# A nanobody against a BadM/Rrf2 family regulator

The target is a BadM/Rrf2 family transcriptional regulator from Neisseriales, or possibly one domain of it.

Target sequence: MQLTLFTDIALKAIMYLKQSSDLVTIDEIAGKFNVPRNHLIKVLNFMVHQKWIGSVRGRNGGLFYNLSSDSLKLGQTIMILENREELLDCDACILHSNCDLRGMLRGAVNAFYDYLDQYTLNDLNGQRTRAFINLLIKE

Starting nanobody sequence: QVQLQESGGGLVQAGGSLRLSCAVSGISISILNLYWYRQAPGKQRELVAIIAEDGAINYADSAKGRFTISRDNTKNTVYLQMDNLKPEDTAVYYCNADDDDDDYWGQGTQVTVSS

Computed backbone of the complex, before any changes:
């Protein structure tokens, strides 16, 4: 199972912002992640809308981690990121009408998210937790 | 005219608590991003806490778990509750607010934590 680029950028942004003690510009993040600025903006805007991160406008503005997000479950967070365009997944898949195989695959996906829900975003602040997430994301 | 006035600073023993207040006049704090900064002698000014217009909150690592930013829109006042104070928290604390166009600063209030 492979997570989307959208999810990969979002998780990296969460970990980066959690370690920062000041506002972080989009250009700083784009340089660190080596991704096109416009693609990064789409991810960050989604995260601001979810209130996972905060945004301040203006010349001295930037982004910061919203501390209330520490209570968010990791599996739930990743599920939201992966299902933000769920209609495209379901409608394009040849499994759309196959109830038996679709049911088995959905069960496996649910078990994946249920396992990750043992963790919260608060857990994404240690070297051990980062190594674990890297195994799941396959960089 | 927009004015920010800090109060609640002073001298306190290590392990003690202080509550800073920043009374805002001339503009509603409900449309502002609100910050507490501090500056110790010989050091650069650093961000301590932020509460954005939409309610998102964060803290500097040195303050996390000990300090709490809050606001009361009916009193047009932002607060910094500082608990378990340490000598390294000694600094002038500044209230700061901004919106899309303007940046406002208080004059600062001295906090001194003795060992």
């Amino acid at each position: 199972m492979q997570l989307t680029l959208f999810t990969d950028i979002a998780l990296k942004a969460i970990m980066y912002l959690k370690q920062s003690s000041d506002l972080v510009t989009i250009d700083e993040i784009a340089g660190k992640f080596n991704v096109p600025r416009n693609h990064l903006i789409k991810v960050l805007n989604f995260m601001v809308h979810q209130k996972w991160i905060g945004s301040v406008r203006g010349r001295n503005g930037g982004l910061f981690y919203n501390l209330s997000s520490d209570s968010l479950k990791l599996g739930q967070t990743i599920m939201i990121l992966e299902n933000r365009e769920e209609l495209l997944d379901c409608d394009a898949c040849i499994l759309h009408s196959n109830c038996d195989l679709r049911g088995m695959l959905r069960g496996a996906v649910n078990a994946f998210y249920d396992y990750l829900d043992q963790y919260t975003l608060n857990d994404l602040n240690g070297q051990r937790t980062r190594a674990f997430i890297n195994l799941l994301i396959k960089e | 005219q927009v004015q920010l006035q800090e109060s609640g600073g002073g001298l306190v023993q290590a392990g003690g608590s202080l509550r800073l207040s920043c009374a805002v006049s001339g503009i509603s704090i409900s449309i502002l991003n609100l910050y507490w900064y501090r500056q110790a002698p010989g050091k650069q000014r650093e961000l301590v806490a932020i509460i954005a217009e939409d309610g998102a909150i964060n803290y500097a690592d040195s303050a996390k778990g000990r300090f709490t930013i809050s606001r009361d829109n009916t009193k047009n006042t932002v607060y910094l509750q500082m608990d378990n104070l340490k000598p390294e928290d000694t600094a002038v604390y500044y209230c700061n607010a901004d919106d899309d166009d303007d940046d406002y600063w208080g004059q600062g209030t001295q906090v001194t934590v003795s060992s």

Residues are numbered sequentially along each chain, without an antibody numbering scheme. The site on the target includes the strand residues Val56, Phe64 and Tyr65 and the polar loop between them, Arg57 to Asn60. Around these lie Lys51, Asn66, a loop from Ser21 to Leu23, and helical residues such as Leu67.

Each trial alters the best design so far, called the template, and is compared with it. All structures and outcomes here are computed predictions, plausible but not confirmed by measurement.

## CDR2 beside target Phe64

In trial 1, the CDR2 replacement Ala56Met improves predicted binding. Alanine rests against target Phe64 and Asn66, and methionine keeps both contacts while reaching target Lys51. Its long, flexible, nonpolar side chain probably covers surface that a methyl group cannot. Elsewhere, binder Leu47 gains contact with target Asp22, while binder Ile57 loses a backbone hydrogen bond to target Asn66 and binder Asn58 leaves target Phe64. Met56 enters the template.

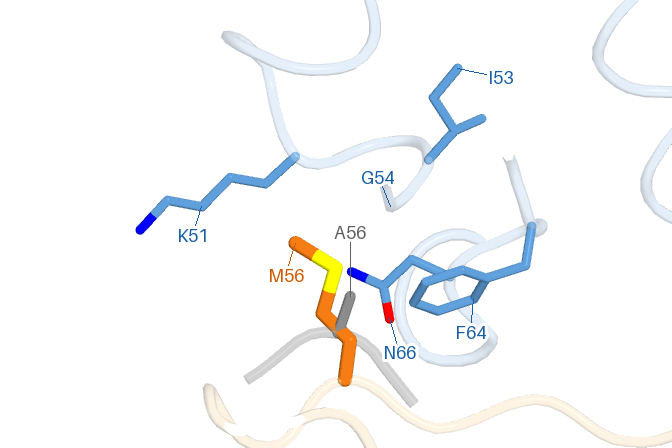
Ala56Met is shown with target Lys51, Gly54, Phe64 and Asn66, the old side chain in gray, the new in orange and the target's residues in blue. The close-ups each come from a single predicted structure, whose polar contacts are dashed; only those that persist from model to model count as bonds in the text.

## CDR3 and CDR1 around target Val56

Trial 2 makes Asp98Trp in CDR3, and predicted binding is greatly reduced. Aspartate only grazes target Val56, whereas tryptophan lies against Val56, Gly58, Asn60 and Gly61. The added contacts do not explain the loss, although the bulky ring may fit poorly beside this polar loop. Touching more of the target is no guarantee of a better design.

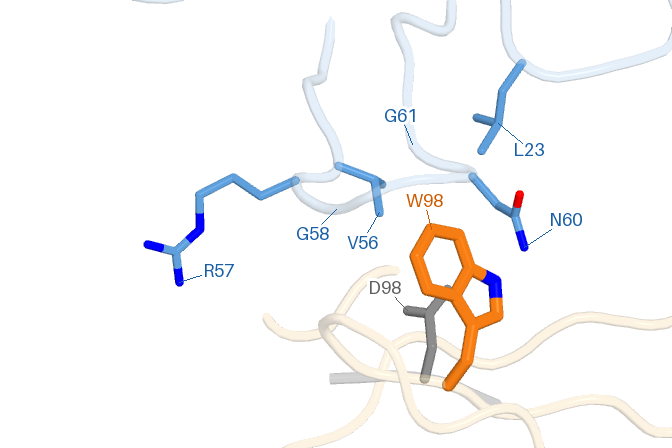
Asp98Trp is shown with target Val56, Arg57, Gly58, Asn60 and Gly61.

Asn33Leu, the CDR1 replacement of trial 3, also reduces predicted binding sharply. Asparagine sits against target Val56, but with leucine the nanobody cannot be placed reliably on the target. Leucine looks like a natural partner for valine, so the result suggests that asparagine's shape or polarity matters here. The template keeps Asn33.

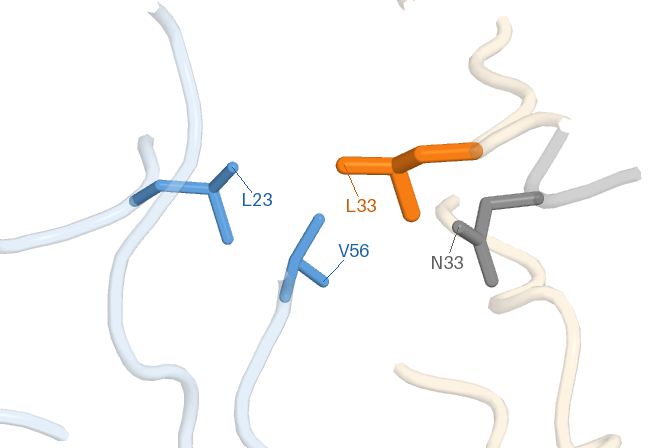
Asn33Leu appears beside target Leu23 and Val56.

## CDR2 along target Phe64 to Leu67

Trial 4 tries Met56Asp, with a large reduction in predicted binding. Methionine spans target Lys51, Phe64 and Asn66, while the aspartate variant has no dependable binding geometry. An acid might in principle pair with the lysine, but aspartate is short and costly to strip of water beside an aromatic ring.

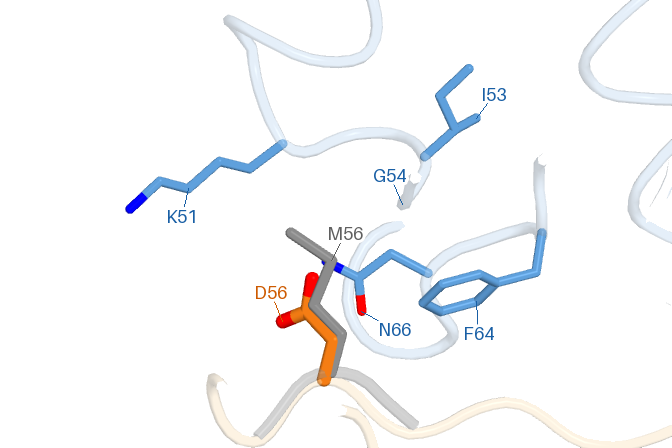
Met56Asp, overlaid on the earlier design's pose, is shown with target Lys51, Phe64 and Asn66.

With Ile57Thr in trial 5, predicted binding is again much reduced. Binder Ile57 shares a backbone-to-backbone hydrogen bond with target Leu67, and after the replacement the nanobody's position is uncertain. Threonine has the same backbone groups, so that bond alone cannot explain the result. The isoleucine side chain may help hold CDR2 in shape.

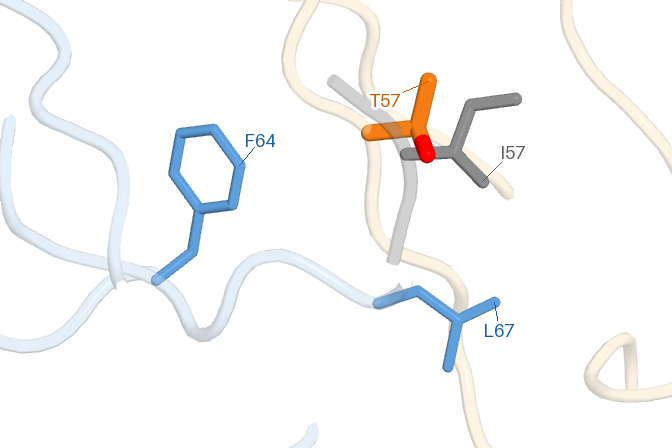
Ile57Thr is shown near target Phe64 and Leu67.

Trial 6, Ile50Gln, strongly reduces predicted binding. Isoleucine presses against target Phe64, whereas glutamine makes no lasting target contact and the nanobody settles in a different pose. A polar amide is probably a poor substitute for hydrocarbon against the ring. None of these three CDR2 replacements is kept.

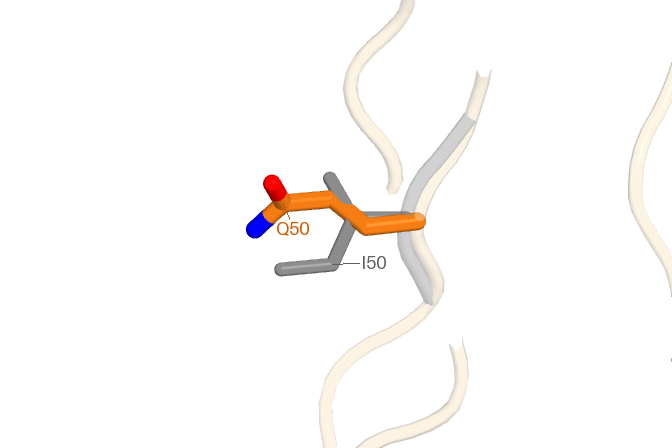
Ile50Gln is shown with the old binder overlaid on the new pose and no target residue near enough to draw.

## CDR3 near target Asn60

Trial 7 combines Asp99Asn and Asp103Arg, and predicted binding is improved. Binder position 99 has no persistent target contact before or after, and position 103 only brushes target Asn60 in either form. The contacts therefore offer little explanation. The pair makes a very acidic CDR3 less negative, which may ease repulsion within the loop. Neither replacement can be credited alone, and both join Met56 in the template.

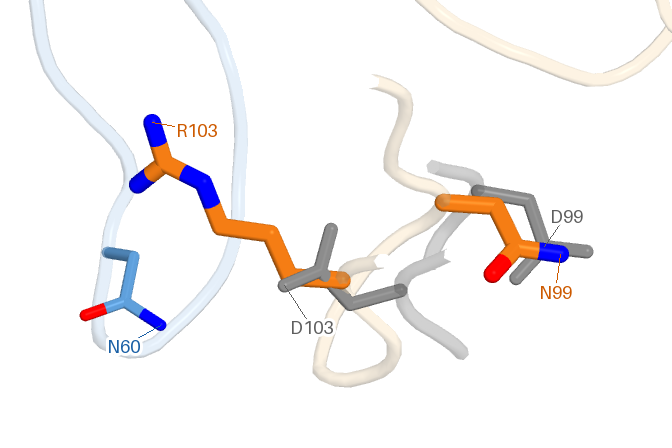
Asp99Asn and Asp103Arg are shown with target Asn60.

## CDR2 against the ring of target Phe64

In trial 8, Ile50Pro reduces predicted binding by a wide margin. Where isoleucine meets target Phe64, proline yields no trustworthy complex. Proline has less reach and lacks a backbone NH, so it may disturb both the packing and the local fold. Together with the glutamine result, this suggests that the position needs a sizeable nonpolar side chain on an ordinary backbone.

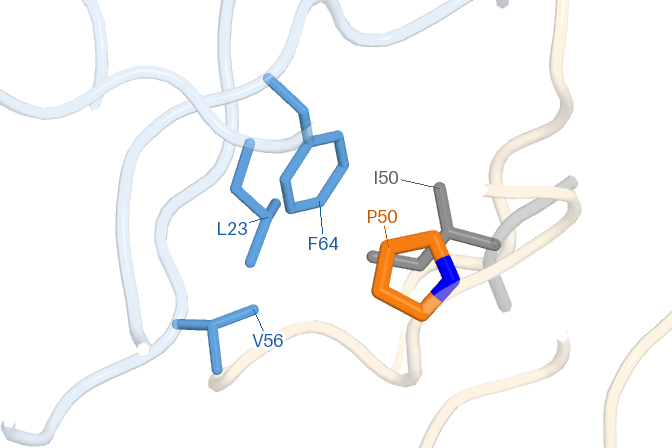
Ile50Pro appears with target Leu23, Val56 and Phe64.

Ala52Glu follows in trial 9 and leaves predicted binding greatly reduced. The alanine methyl group also touches target Phe64, and the glutamate variant finds no convincing placement. Added size, added charge or both could be responsible. The template retains Ile50 and Ala52.

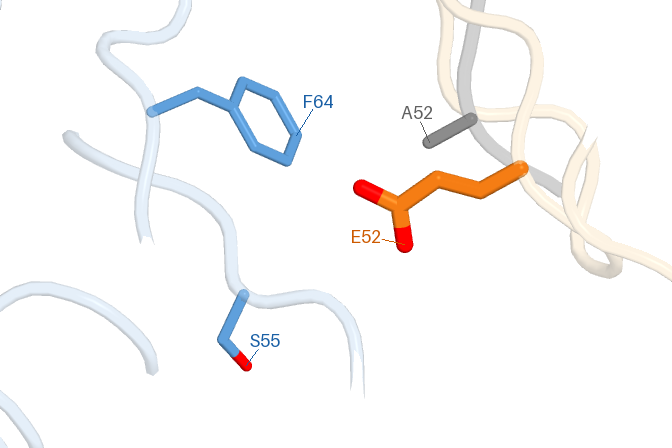
Ala52Glu is shown beside target Ser55 and Phe64.

## CDR1 and CDR3 facing target Leu23 and Val56

Trial 10 pairs Tyr35Arg in CDR1 with Asp98Leu in CDR3, and predicted binding is reduced. Tyrosine lies against target Leu23, which arginine scarcely touches. Leucine turns aspartate's glancing contact with target Val56 into fuller contact with Val56 and Asn60. Binder Glu53 also gains a salt bridge to target Arg57, while binder Leu47 loses its backbone hydrogen bond with target Ser21. The losses along the target's Ser21 loop may outweigh the gains, but the two replacements cannot be judged separately. Both are dropped.

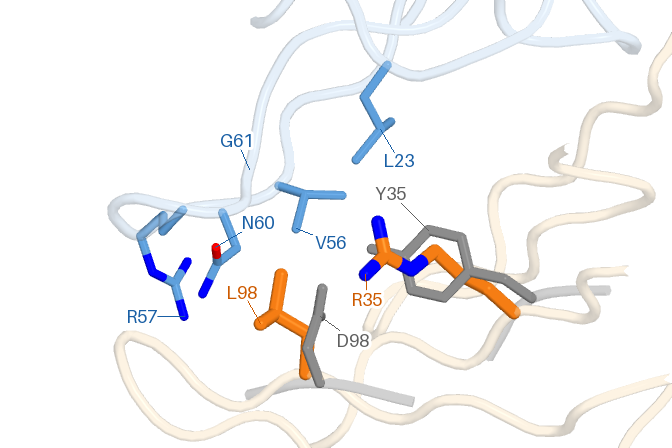
Tyr35Arg and Asp98Leu are shown with target Leu23, Val56, Arg57 and Asn60.

## CDR2 near target Lys51

Trial 11 makes the reversal Met56Ala, which greatly reduces predicted binding. Alanine keeps target Phe64 and Asn66 but no longer reaches Lys51. The contacts that binder Ile57 and Asn58 lost in trial 1 return, yet binder Tyr35 leaves target Leu23, and binder Tyr37 and Leu47 lose hydrogen bonds to target Asp22 and Ser21, respectively. Methionine thus seems to influence how the whole nanobody sits, and it stays.

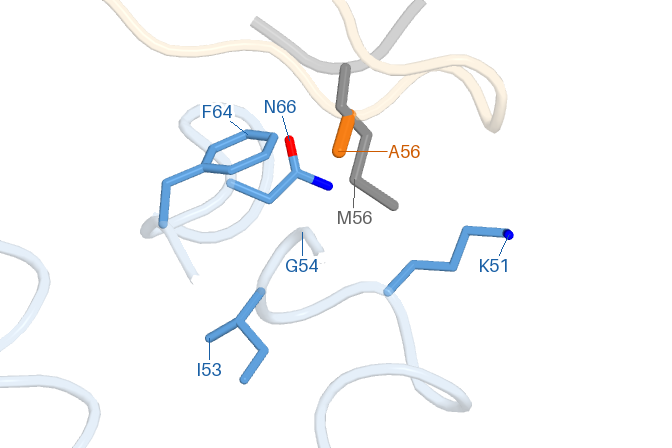
Met56Ala appears with target Lys51, Gly54, Phe64 and Asn66.

## CDR3 beside target Val56 and Arg57

Asp98Ser, in trial 12, improves predicted binding. Like aspartate, serine only skims target Val56, so no new contact accounts for the gain. Tryptophan and leucine also remove the charge, but those designs fare worse, with leucine tested only in a pair. A small, neutral, polar side chain may suit this spot best. Ser98 is carried forward.

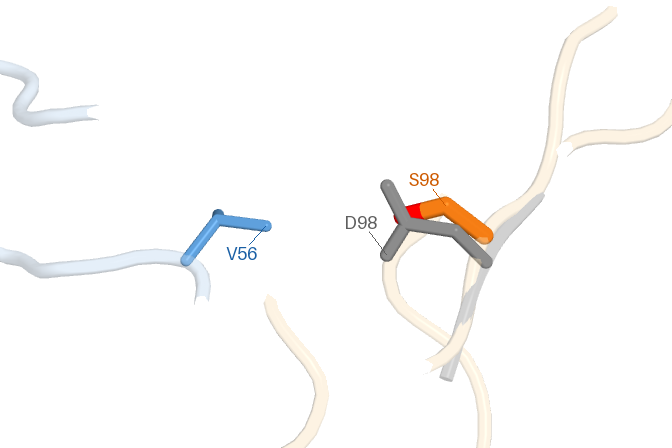
Asp98Ser is shown next to target Val56.

Trial 13 introduces Asn99Thr, and predicted binding is essentially unchanged. Both side chains make only marginal contact with target Arg57, consistent with a peripheral position that accepts either small polar residue. The template keeps Asn99.

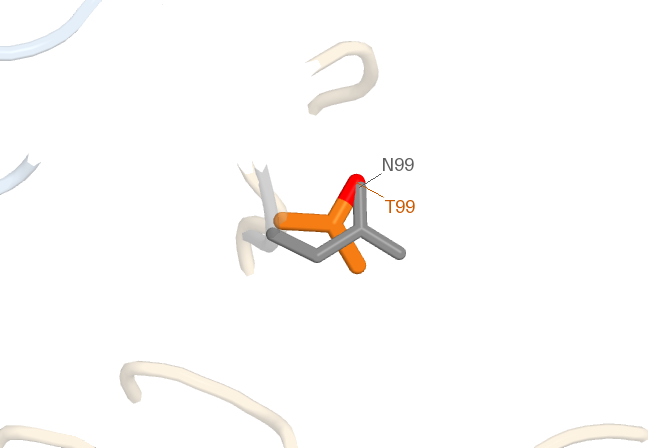
Asn99Thr is shown with no target residue close enough to draw.

## CDR2 around target Tyr65, and CDR3 near target Arg59

In trial 14, the CDR2 replacement Asn58Tyr brings a large reduction in predicted binding. Asparagine leans on target Tyr65 and hydrogen-bonds to its backbone. Tyrosine still touches that residue but bonds to the backbone of target Ser20 instead. Binder Asn33 also loses contact with target Val56, as does binder Lys64 with target Leu67. The longer side chain probably shifts the interface, and Asn58 is retained.

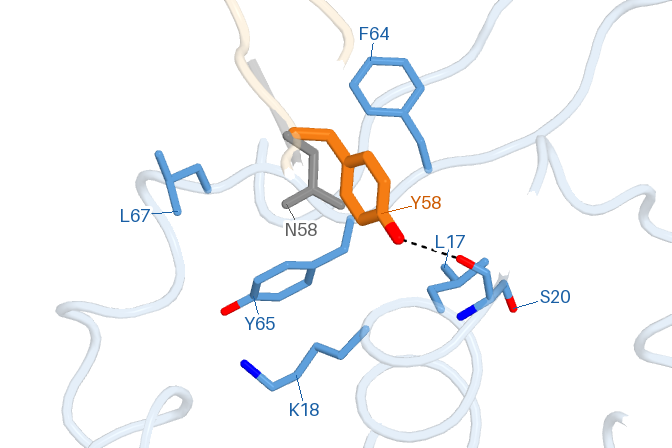
Asn58Tyr is shown with target Ser20, Phe64, Tyr65 and Leu67.

Trial 15 joins Met56Trp in CDR2 to Asp101Glu in CDR3, and predicted binding is sharply reduced. In the template, methionine contacts target Lys51, Gly54, Phe64 and Asn66, while the aspartate just grazes target Arg59. The variant has no reliable bound arrangement. A rigid indole may not fit where methionine bends into place, though a contribution from the glutamate cannot be excluded. Neither is kept.

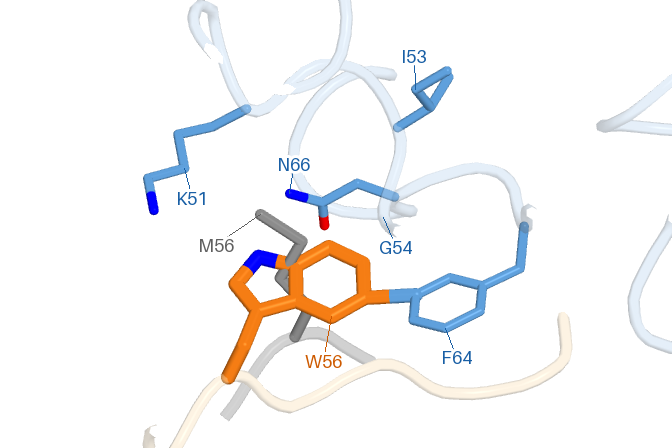
Met56Trp appears with target Lys51, Gly54, Phe64 and Asn66.

## The whole interface

The best design is the template from trial 12, carrying Ala56Met, Asp98Ser, Asp99Asn and Asp103Arg. Its predicted binding is greatly improved over the start, and its interface is modelled with confidence.

Final sequence: QVQLQESGGGLVQAGGSLRLSCAVSGISISILNLYWYRQAPGKQRELVAIIAEDGMINYADSAKGRFTISRDNTKNTVYLQMDNLKPEDTAVYYCNASNDDDRYWGQGTQVTVSS

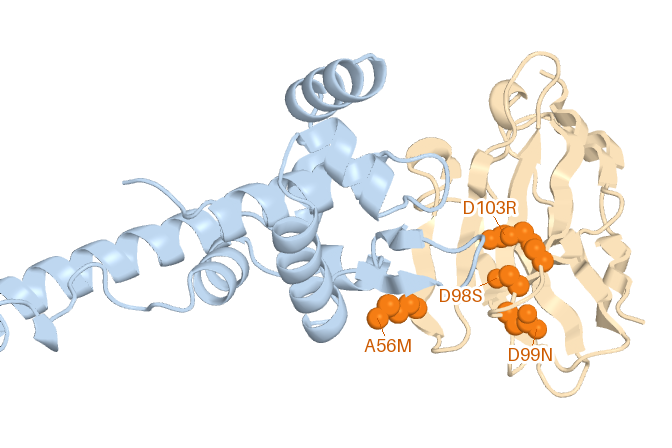
The final complex is shown with the target in pale blue, the binder in pale orange and the side chains that differ from the start as orange spheres.

The predictions favor a binder anchored by CDR2. Nonpolar Ile50, small Ala52 and flexible Met56 gather around target Phe64. Binder Ile57 and the short amide of Asn58 hydrogen-bond to the target's backbone at Leu67 and Tyr65, respectively, the former through its own backbone. In CDR1, the predictions favor Asn33 against target Val56 and, less certainly, aromatic Tyr35 against target Leu23.

The framework adds modelled contacts at positions that no trial varies. Binder Tyr37 and Leu47 hold target Asp22 and Ser21, while binder Asp61 and Lys64 form salt bridges with target Arg130 and Asp70.

In CDR3, the predictions favor a less acidic loop, with a small neutral residue at 98 and Asn99 alongside Arg103, which in the final model hydrogen-bonds to the backbone of target Asn60. They disfavor charged or polar replacements facing target Phe64, proline at binder position 50, leucine at 33, threonine at 57, and bulky aromatics at 58, 98 and possibly 56.